# Minibinder design against a GIY-YIG nuclease family protein

The target was a GIY-YIG nuclease family protein from Candidatus Helarchaeota archaeon.

Target sequence: MTQGVYALIIENGNEKHLQIGKLGNFLFIKGLYVYIGSALGRTSTSLEHRLKRHLSSVKKKLFWHIDFFLNSNEVEVFALIFSQTSERKECELAYAVSQIETAQILVRRFGASDCACLSHLYYFSIQENELIDLIKSAFSKLNLKPILQNQKVS

Starting binder: QPTVTEEDYARLKRIDRELDDRVHRAGQESPEAEARADAEYRRFERLIDEGSDAEILAYLARQ

Modelled complex:
Amino acid sequence: MTQGVYALIIENGNEKHLQIGKLGNFLFIKGLYVYIGSALGRTSTSLEHRLKRHLSSVKKKLFWHIDFFLNSNEVEVFALIFSQTSERKECELAYAVSQIETAQILVRRFGASDCACLSHLYYFSIQENELIDLIKSAFSKLNLKPILQNQKVS
Amino acid sequence: QPTVTEEDYARLKRIDRELDDRVHRAGQESPEAEARADAEYRRFERLIDEGSDAEILAYLARQ
């Protein structure tokens, strides 16, 4: 069971308006998105458990902000980048990602309701391989060893 | 009928983080402490995944 911080690399296949819980209704443009999260437990709050919840094709209810985006049409997780750590580095990682020149915030406070971060979801218009390299570099700047797992659609 | 607001979401997000931290710390103490903390998180997770707004608001009122 893995503990640490992670980045979901998400592809949105079409431009759409989405209602994100009670946060509001937002335009999601076509392209790549990075969602930042953490999981410091070993069982129900492990990385493996949280990833399984994120990737579930059947949810009884949508609740967290990320649930609404991942449940929308033509949105899927393309890759996971994570690092094993016992430290909660979620906001530091989100900040490092925000400093990537091409990063954009389309939804302020997305996934950040419990902290002072501007957002935990960032939009990018660059190519997949370039984005993956930049996210790995963001982990490395925090002295976090990035591990890539491709999440090909089954 | 009262519904979960964004302020309530912020509290619940914080609780999720705090319960995750509690599982982590309990795991450093003993398997028994970890199991108790994990059971608390599973109850919280079930409330989030399956609970009505009324049930969630009642939970928050007890916190």

Nothing here was measured: every structure and outcome is a computed prediction.

## The end of helix 1 and its neighbors

Trial 1 made H24Y+Q28E+E45Q in the starting binder, the first working design. H24 hydrogen-bonded to target Q3 and the L40 backbone and rested against L40 and S86; E45 hydrogen-bonded to target H49; Q28 had no stable contact. The variant was predicted to bind worse. Y24 touched only Q3, Q45 grazed target R53, and E28 remained unengaged. The lost contacts may explain the decline.

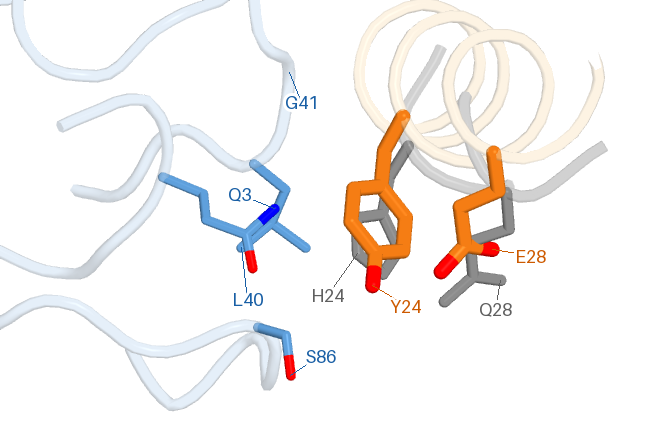
H24Y and Q28E near target Q3, L40, G41 and S86, with old side chains gray, new ones orange and target residues blue. Only one of the repeated predictions is pictured each time, with dashes for its possible hydrogen bonds; the discussion ignores those that don't recur across predictions.

Trial 2 tested D21Y+E45Q+L47Q. D21 formed a salt bridge with target R88, E45 bonded to target H49, and L47 brushed target K61. Predicted binding went up, and this became the working design. Y21 lay against L40 and R88, while binder E18 took up a salt bridge to R88. Both glutamines made only glancing contact, so the ring was the likeliest contributor, though it was not tested alone.

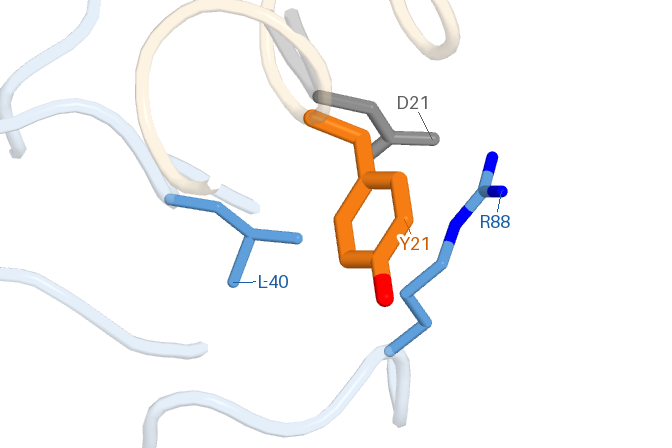
D21Y beside target L40 and R88.

## The F63–W64 patch and flanking charges

Trial 3 combined L12F+D38L+E50D. L12 sat against target F63 and W64, D38 hydrogen-bonded to target T43 and S44, and E50 paired with target K60. The mutations produced a large loss in predicted binding. F12 kept both aromatic partners, but leucine could not replace the hydrogen bonds, and the shorter D50 no longer reached K60. Those polar losses were the probable cause.

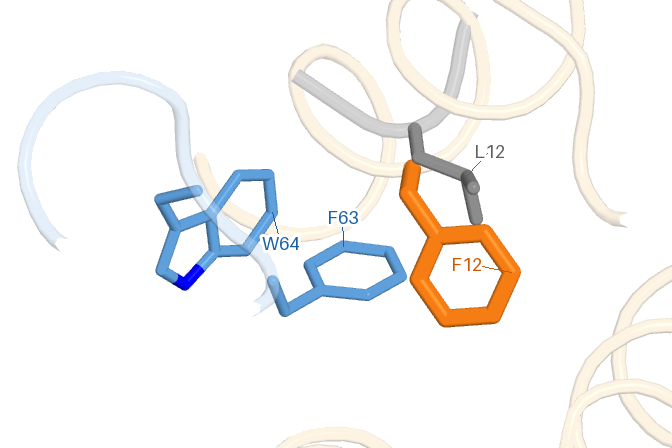
L12F against target F63 and W64.

Trial 4 introduced K13R+R14K+E18V. K13 touched target W64 and S113, R14 grazed target D114, and E18 paired with target R88. Predicted affinity fell. R13 gained bonds to target E90 and the G111 backbone, and K14 still grazed D114, but V18 lost contact. Losing its salt bridge may have outweighed the additions.

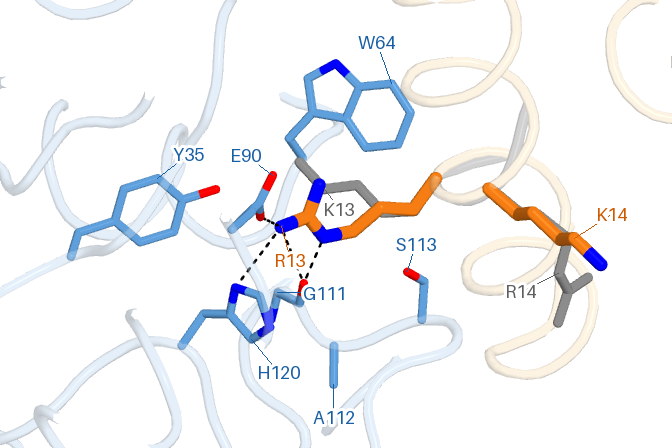
K13R and R14K, with target residues including W64, E90, G111 and S113.

Trial 5 tried E34A+I56M. E34 formed a salt bridge with target R42, and I56, on helix 3, leaned on target F63. In a word, the prediction was worse. M56 still met F63, whereas A34 touched nothing steadily, suggesting that the charge pair mattered.

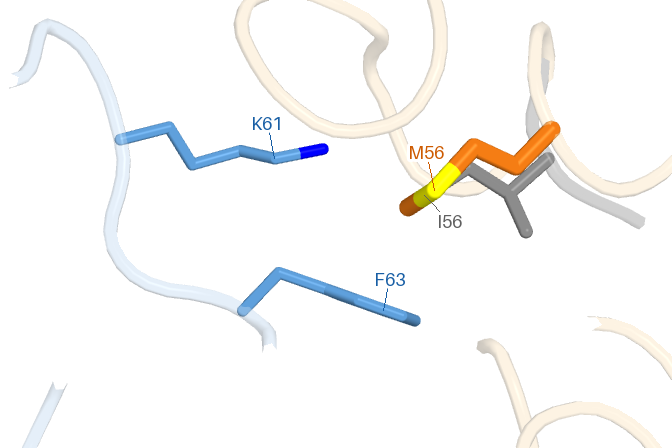
I56M near target K61 and F63.

## The surface around target L40 and S86

Trial 6 paired L19Y+H24Y. L19 had no lasting contact, while H24 bonded to target Q3 and touched L40 and S86. Calculations indicated that the pair strongly disfavored complex formation. Y19 only skimmed target T45, and Y24 lost both the hydrogen bond and L40, perhaps because its larger ring fitted poorly.

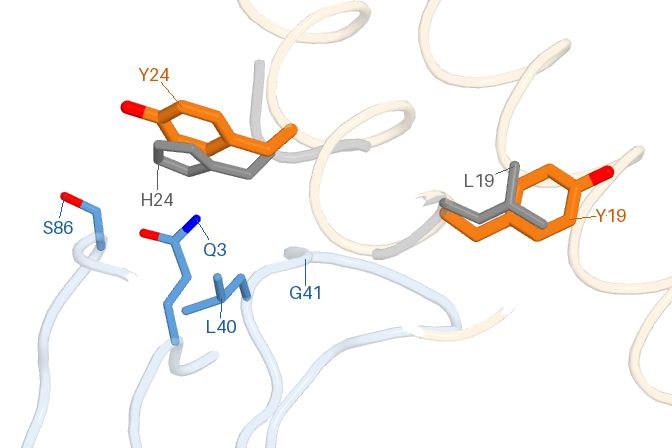
H24Y and L19Y, with target Q3, L40, G41 and S86.

Trial 7 made Y21D+H24Y, replacing the tyrosine against target L40 and R88 and the histidine bonded to target Q3. Next to the working design, the variant was predicted to bind far worse. D21 regained its R88 salt bridge but left L40; Y24 touched Q3, L40 and S86 without hydrogen bonding. Either change could have hurt.

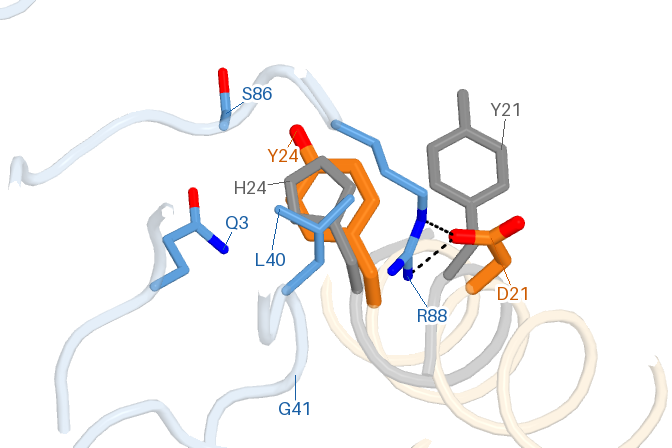
H24Y and Y21D near target Q3, L40, S86 and R88.

Trial 8 tested H24M+A58E. H24 contacted target Q3, L40 and S86, while A58 on helix 3 had no steady partner. Predicted binding rose, and both mutations entered the working design. M24 kept L40 and S86 but gave up Q3, so that hydrogen bond was dispensable. E58 stayed unengaged, making the fit of a flexible, nonpolar methionine the more plausible explanation.

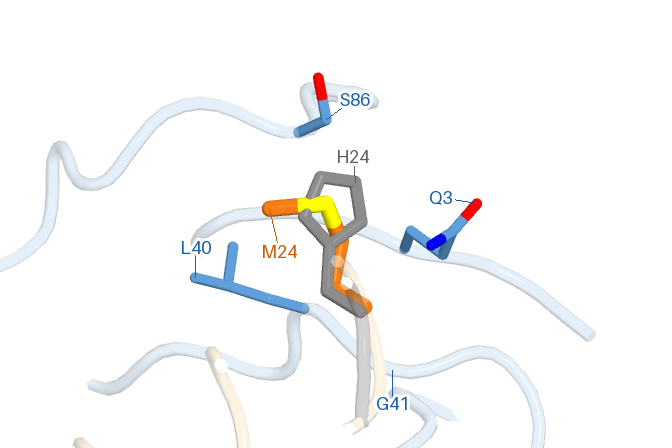
H24M among target Q3, L40, G41 and S86.

Trial 9 introduced R14F+M24W. R14 barely reached target D114, and M24 rested on target L40 and S86. The pair produced a loss in predicted binding. F14 settled against D114 and W24 kept both partners, so the contacts gave no clear explanation. Tryptophan's bulk or the loss of a positive charge near D114 may have contributed.

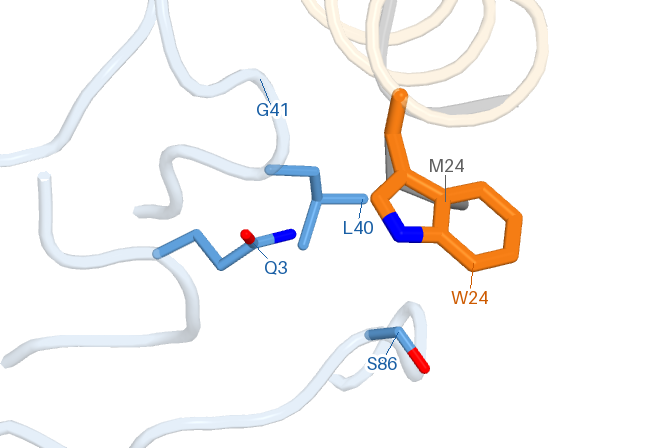
M24W near target L40 and S86.

Trial 10 combined E6A+M24F. E6 lay against target K22 and L23 and bonded to the L23 backbone; M24 touched target L40 and S86. Predicted affinity declined. A6 lost its contacts, and although F24 retained its own, binder Y21 slipped off L40. Both the shortened side chain and the rigid ring were possible causes.

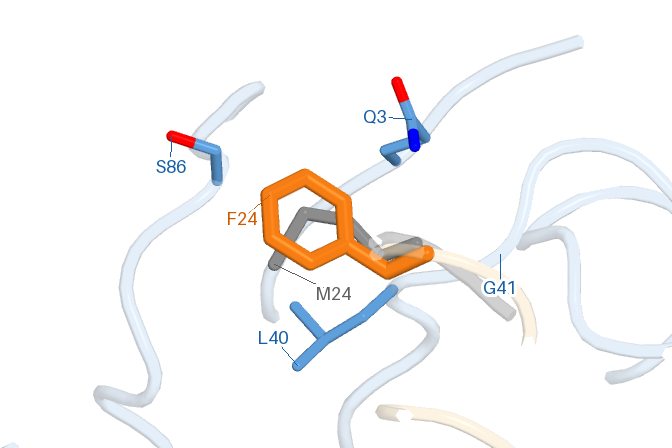
M24F near target L40 and S86.

## Target R88 and the G111–D114 loop

Trial 11 tried Y21R+D49N. Y21 covered target L40 and R88, and D49 formed a salt bridge with target R53. The predicted verdict was much worse. R21 left L40 and placed a positive charge near R88, while N49 kept only a hydrogen bond to R53. Both changes probably weakened the electrostatic match.

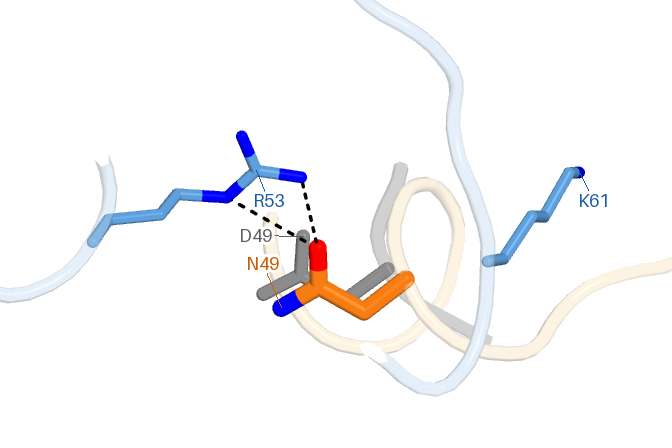
D49N near target R53 and K61.

Trial 12 tested K13L+Y21F. K13 hydrogen-bonded to target Y35 and touched W64, A112 and S113; Y21 lay on target L40 and R88. Calculations found the pair roughly neutral for complex formation, and it was not kept. L13 lost the hydrogen bond but added target G111, and F21 retained both partners. Barring offsetting effects, neither the lysine charge nor the tyrosine hydroxyl seemed essential.

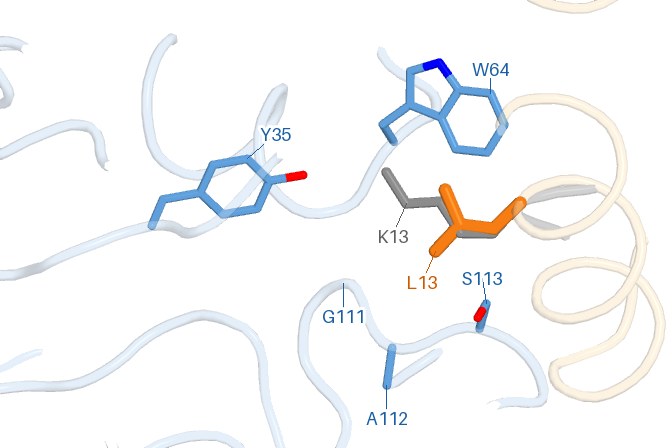
K13L among target Y35, W64, G111, A112 and S113.

Trial 13 made E6F+R17I+I48M. E6 contacted target K22 and L23. R17 formed salt bridges with target E90 and D114, despite lying near R88. I48 touched target F63 and W64, and its backbone bonded to K61. The variant was predicted to bind far worse. It could not be placed reliably on the target, so its contacts were unknown; removing R17's charge pairs was one plausible cause.

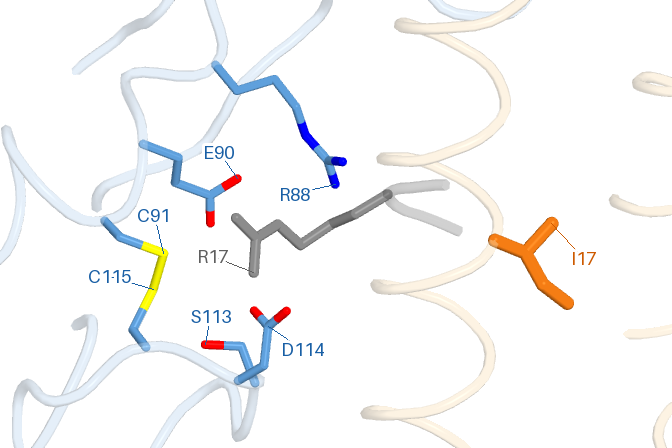
R17I laid onto the working design's pose, near target R88, E90 and D114.

## Target K22 and the region around R50

Trial 14 paired E6R+I56L. E6 bonded to the target L23 backbone and touched K22 and L23, while I56 met target F63. Predicted binding stayed about level, and the working design was unchanged. R6 bonded to the K22 and L23 backbones, and L56 preserved the F63 contact. Position 6 may therefore have depended more on hydrogen bonding than on charge.

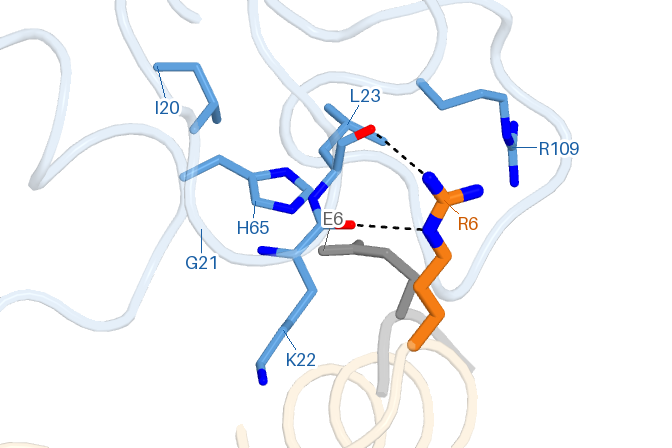
E6R near target K22, L23, H65 and R109.

Trial 15 introduced R14H+D16R. R14 brushed target D114; D16 paired with target R50 and touched W64. The mutations produced a steep loss in predicted binding. H14 still brushed D114 and R16 still touched W64, but R16 now faced a like charge in R50. Turning attraction into repulsion was the likely problem.

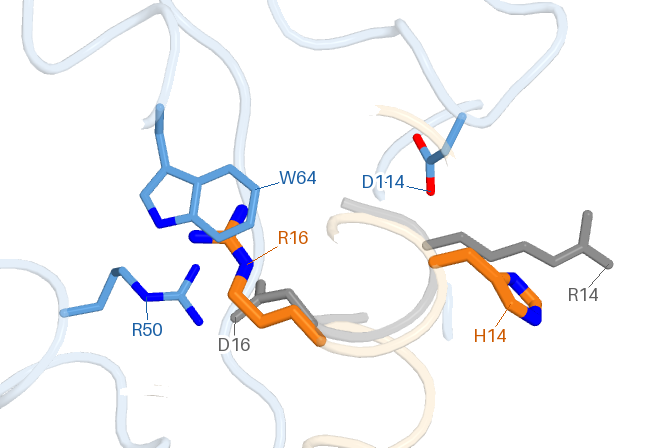
D16R and R14H, with target R50, W64 and D114.

Trial 16 combined Y21K+Y41H. Y21 rested on target L40 and R88, while Y41 lay along target S44 and T45 and hydrogen-bonded to R50. Predicted affinity dropped sharply. K21 found no stable partner and the smaller H41 kept only T45, so lost contacts at both sites probably contributed.

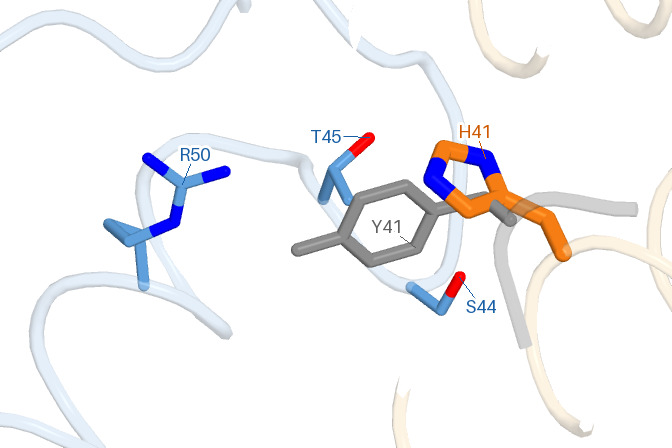
Y41H beside target S44, T45 and R50.

Trial 17 tried E34F+I48Y. E34 paired with target R42 and touched T43; I48 sat on target F63 and W64, with its backbone bonded to K61. The prediction came out worse. F34 kept both neighbors without the salt bridge, and Y48 added target R53 but lost the K61 bond. Extra bulk apparently did not repay those polar losses.

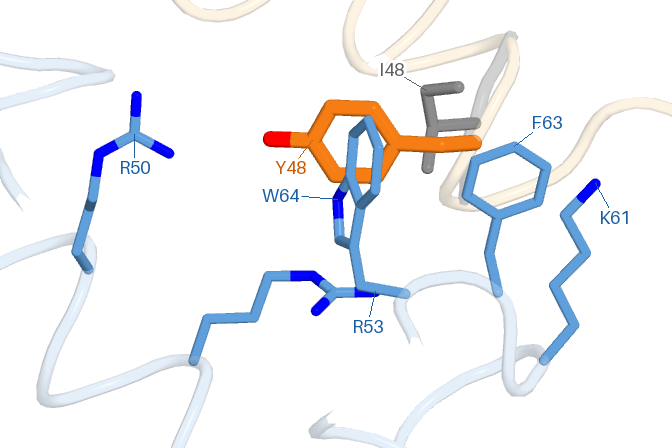
I48Y among target R50, R53, K61, F63 and W64.

## What the target wants from a binder

The best design came from trial 8 and carried D21Y+H24M+E45Q+L47Q+A58E. It was predicted to bind far better than the starting binder, with a confidently modelled interface.

Final binder: QPTVTEEDYARLKRIDRELDYRVMRAGQESPEAEARADAEYRRFQRQIDEGSDAEILEYLARQ

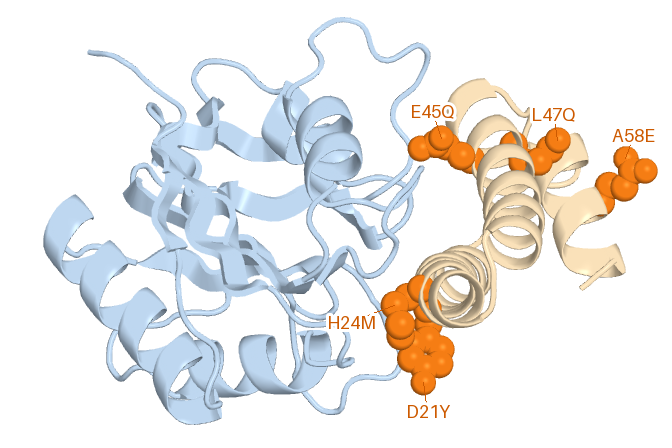
The final complex, with the target pale blue, the binder pale orange and side chains that differ from the start as orange spheres.

Mutations always came in groups, so preferences at single positions remain inferences. The predictions favored tyrosine or phenylalanine at binder position 21, against target L40 and R88, and methionine at 24, against L40 and S86. Target F63 and W64 formed another nonpolar anchor, covered by binder V4, Y9, L12, F44, I48 and I56.

Around these patches, the predictions favored keeping binder acids opposite the target's basic residues: D16 and D20 with R50, E18 with R88, E34 with R42, D49 with R53, and E50 with K60. They also favored retaining binder R17 by target E90 and D114, and binder D38 and Y41 along the target's T43–T45 loop. Binder positions 6 and 13 appeared more tolerant, accepting arginine and leucine respectively.

The predictions argued against a charge at binder position 21, arginine at 16, tyrosine, phenylalanine or tryptophan at 24, and trading salt bridges for nonpolar side chains.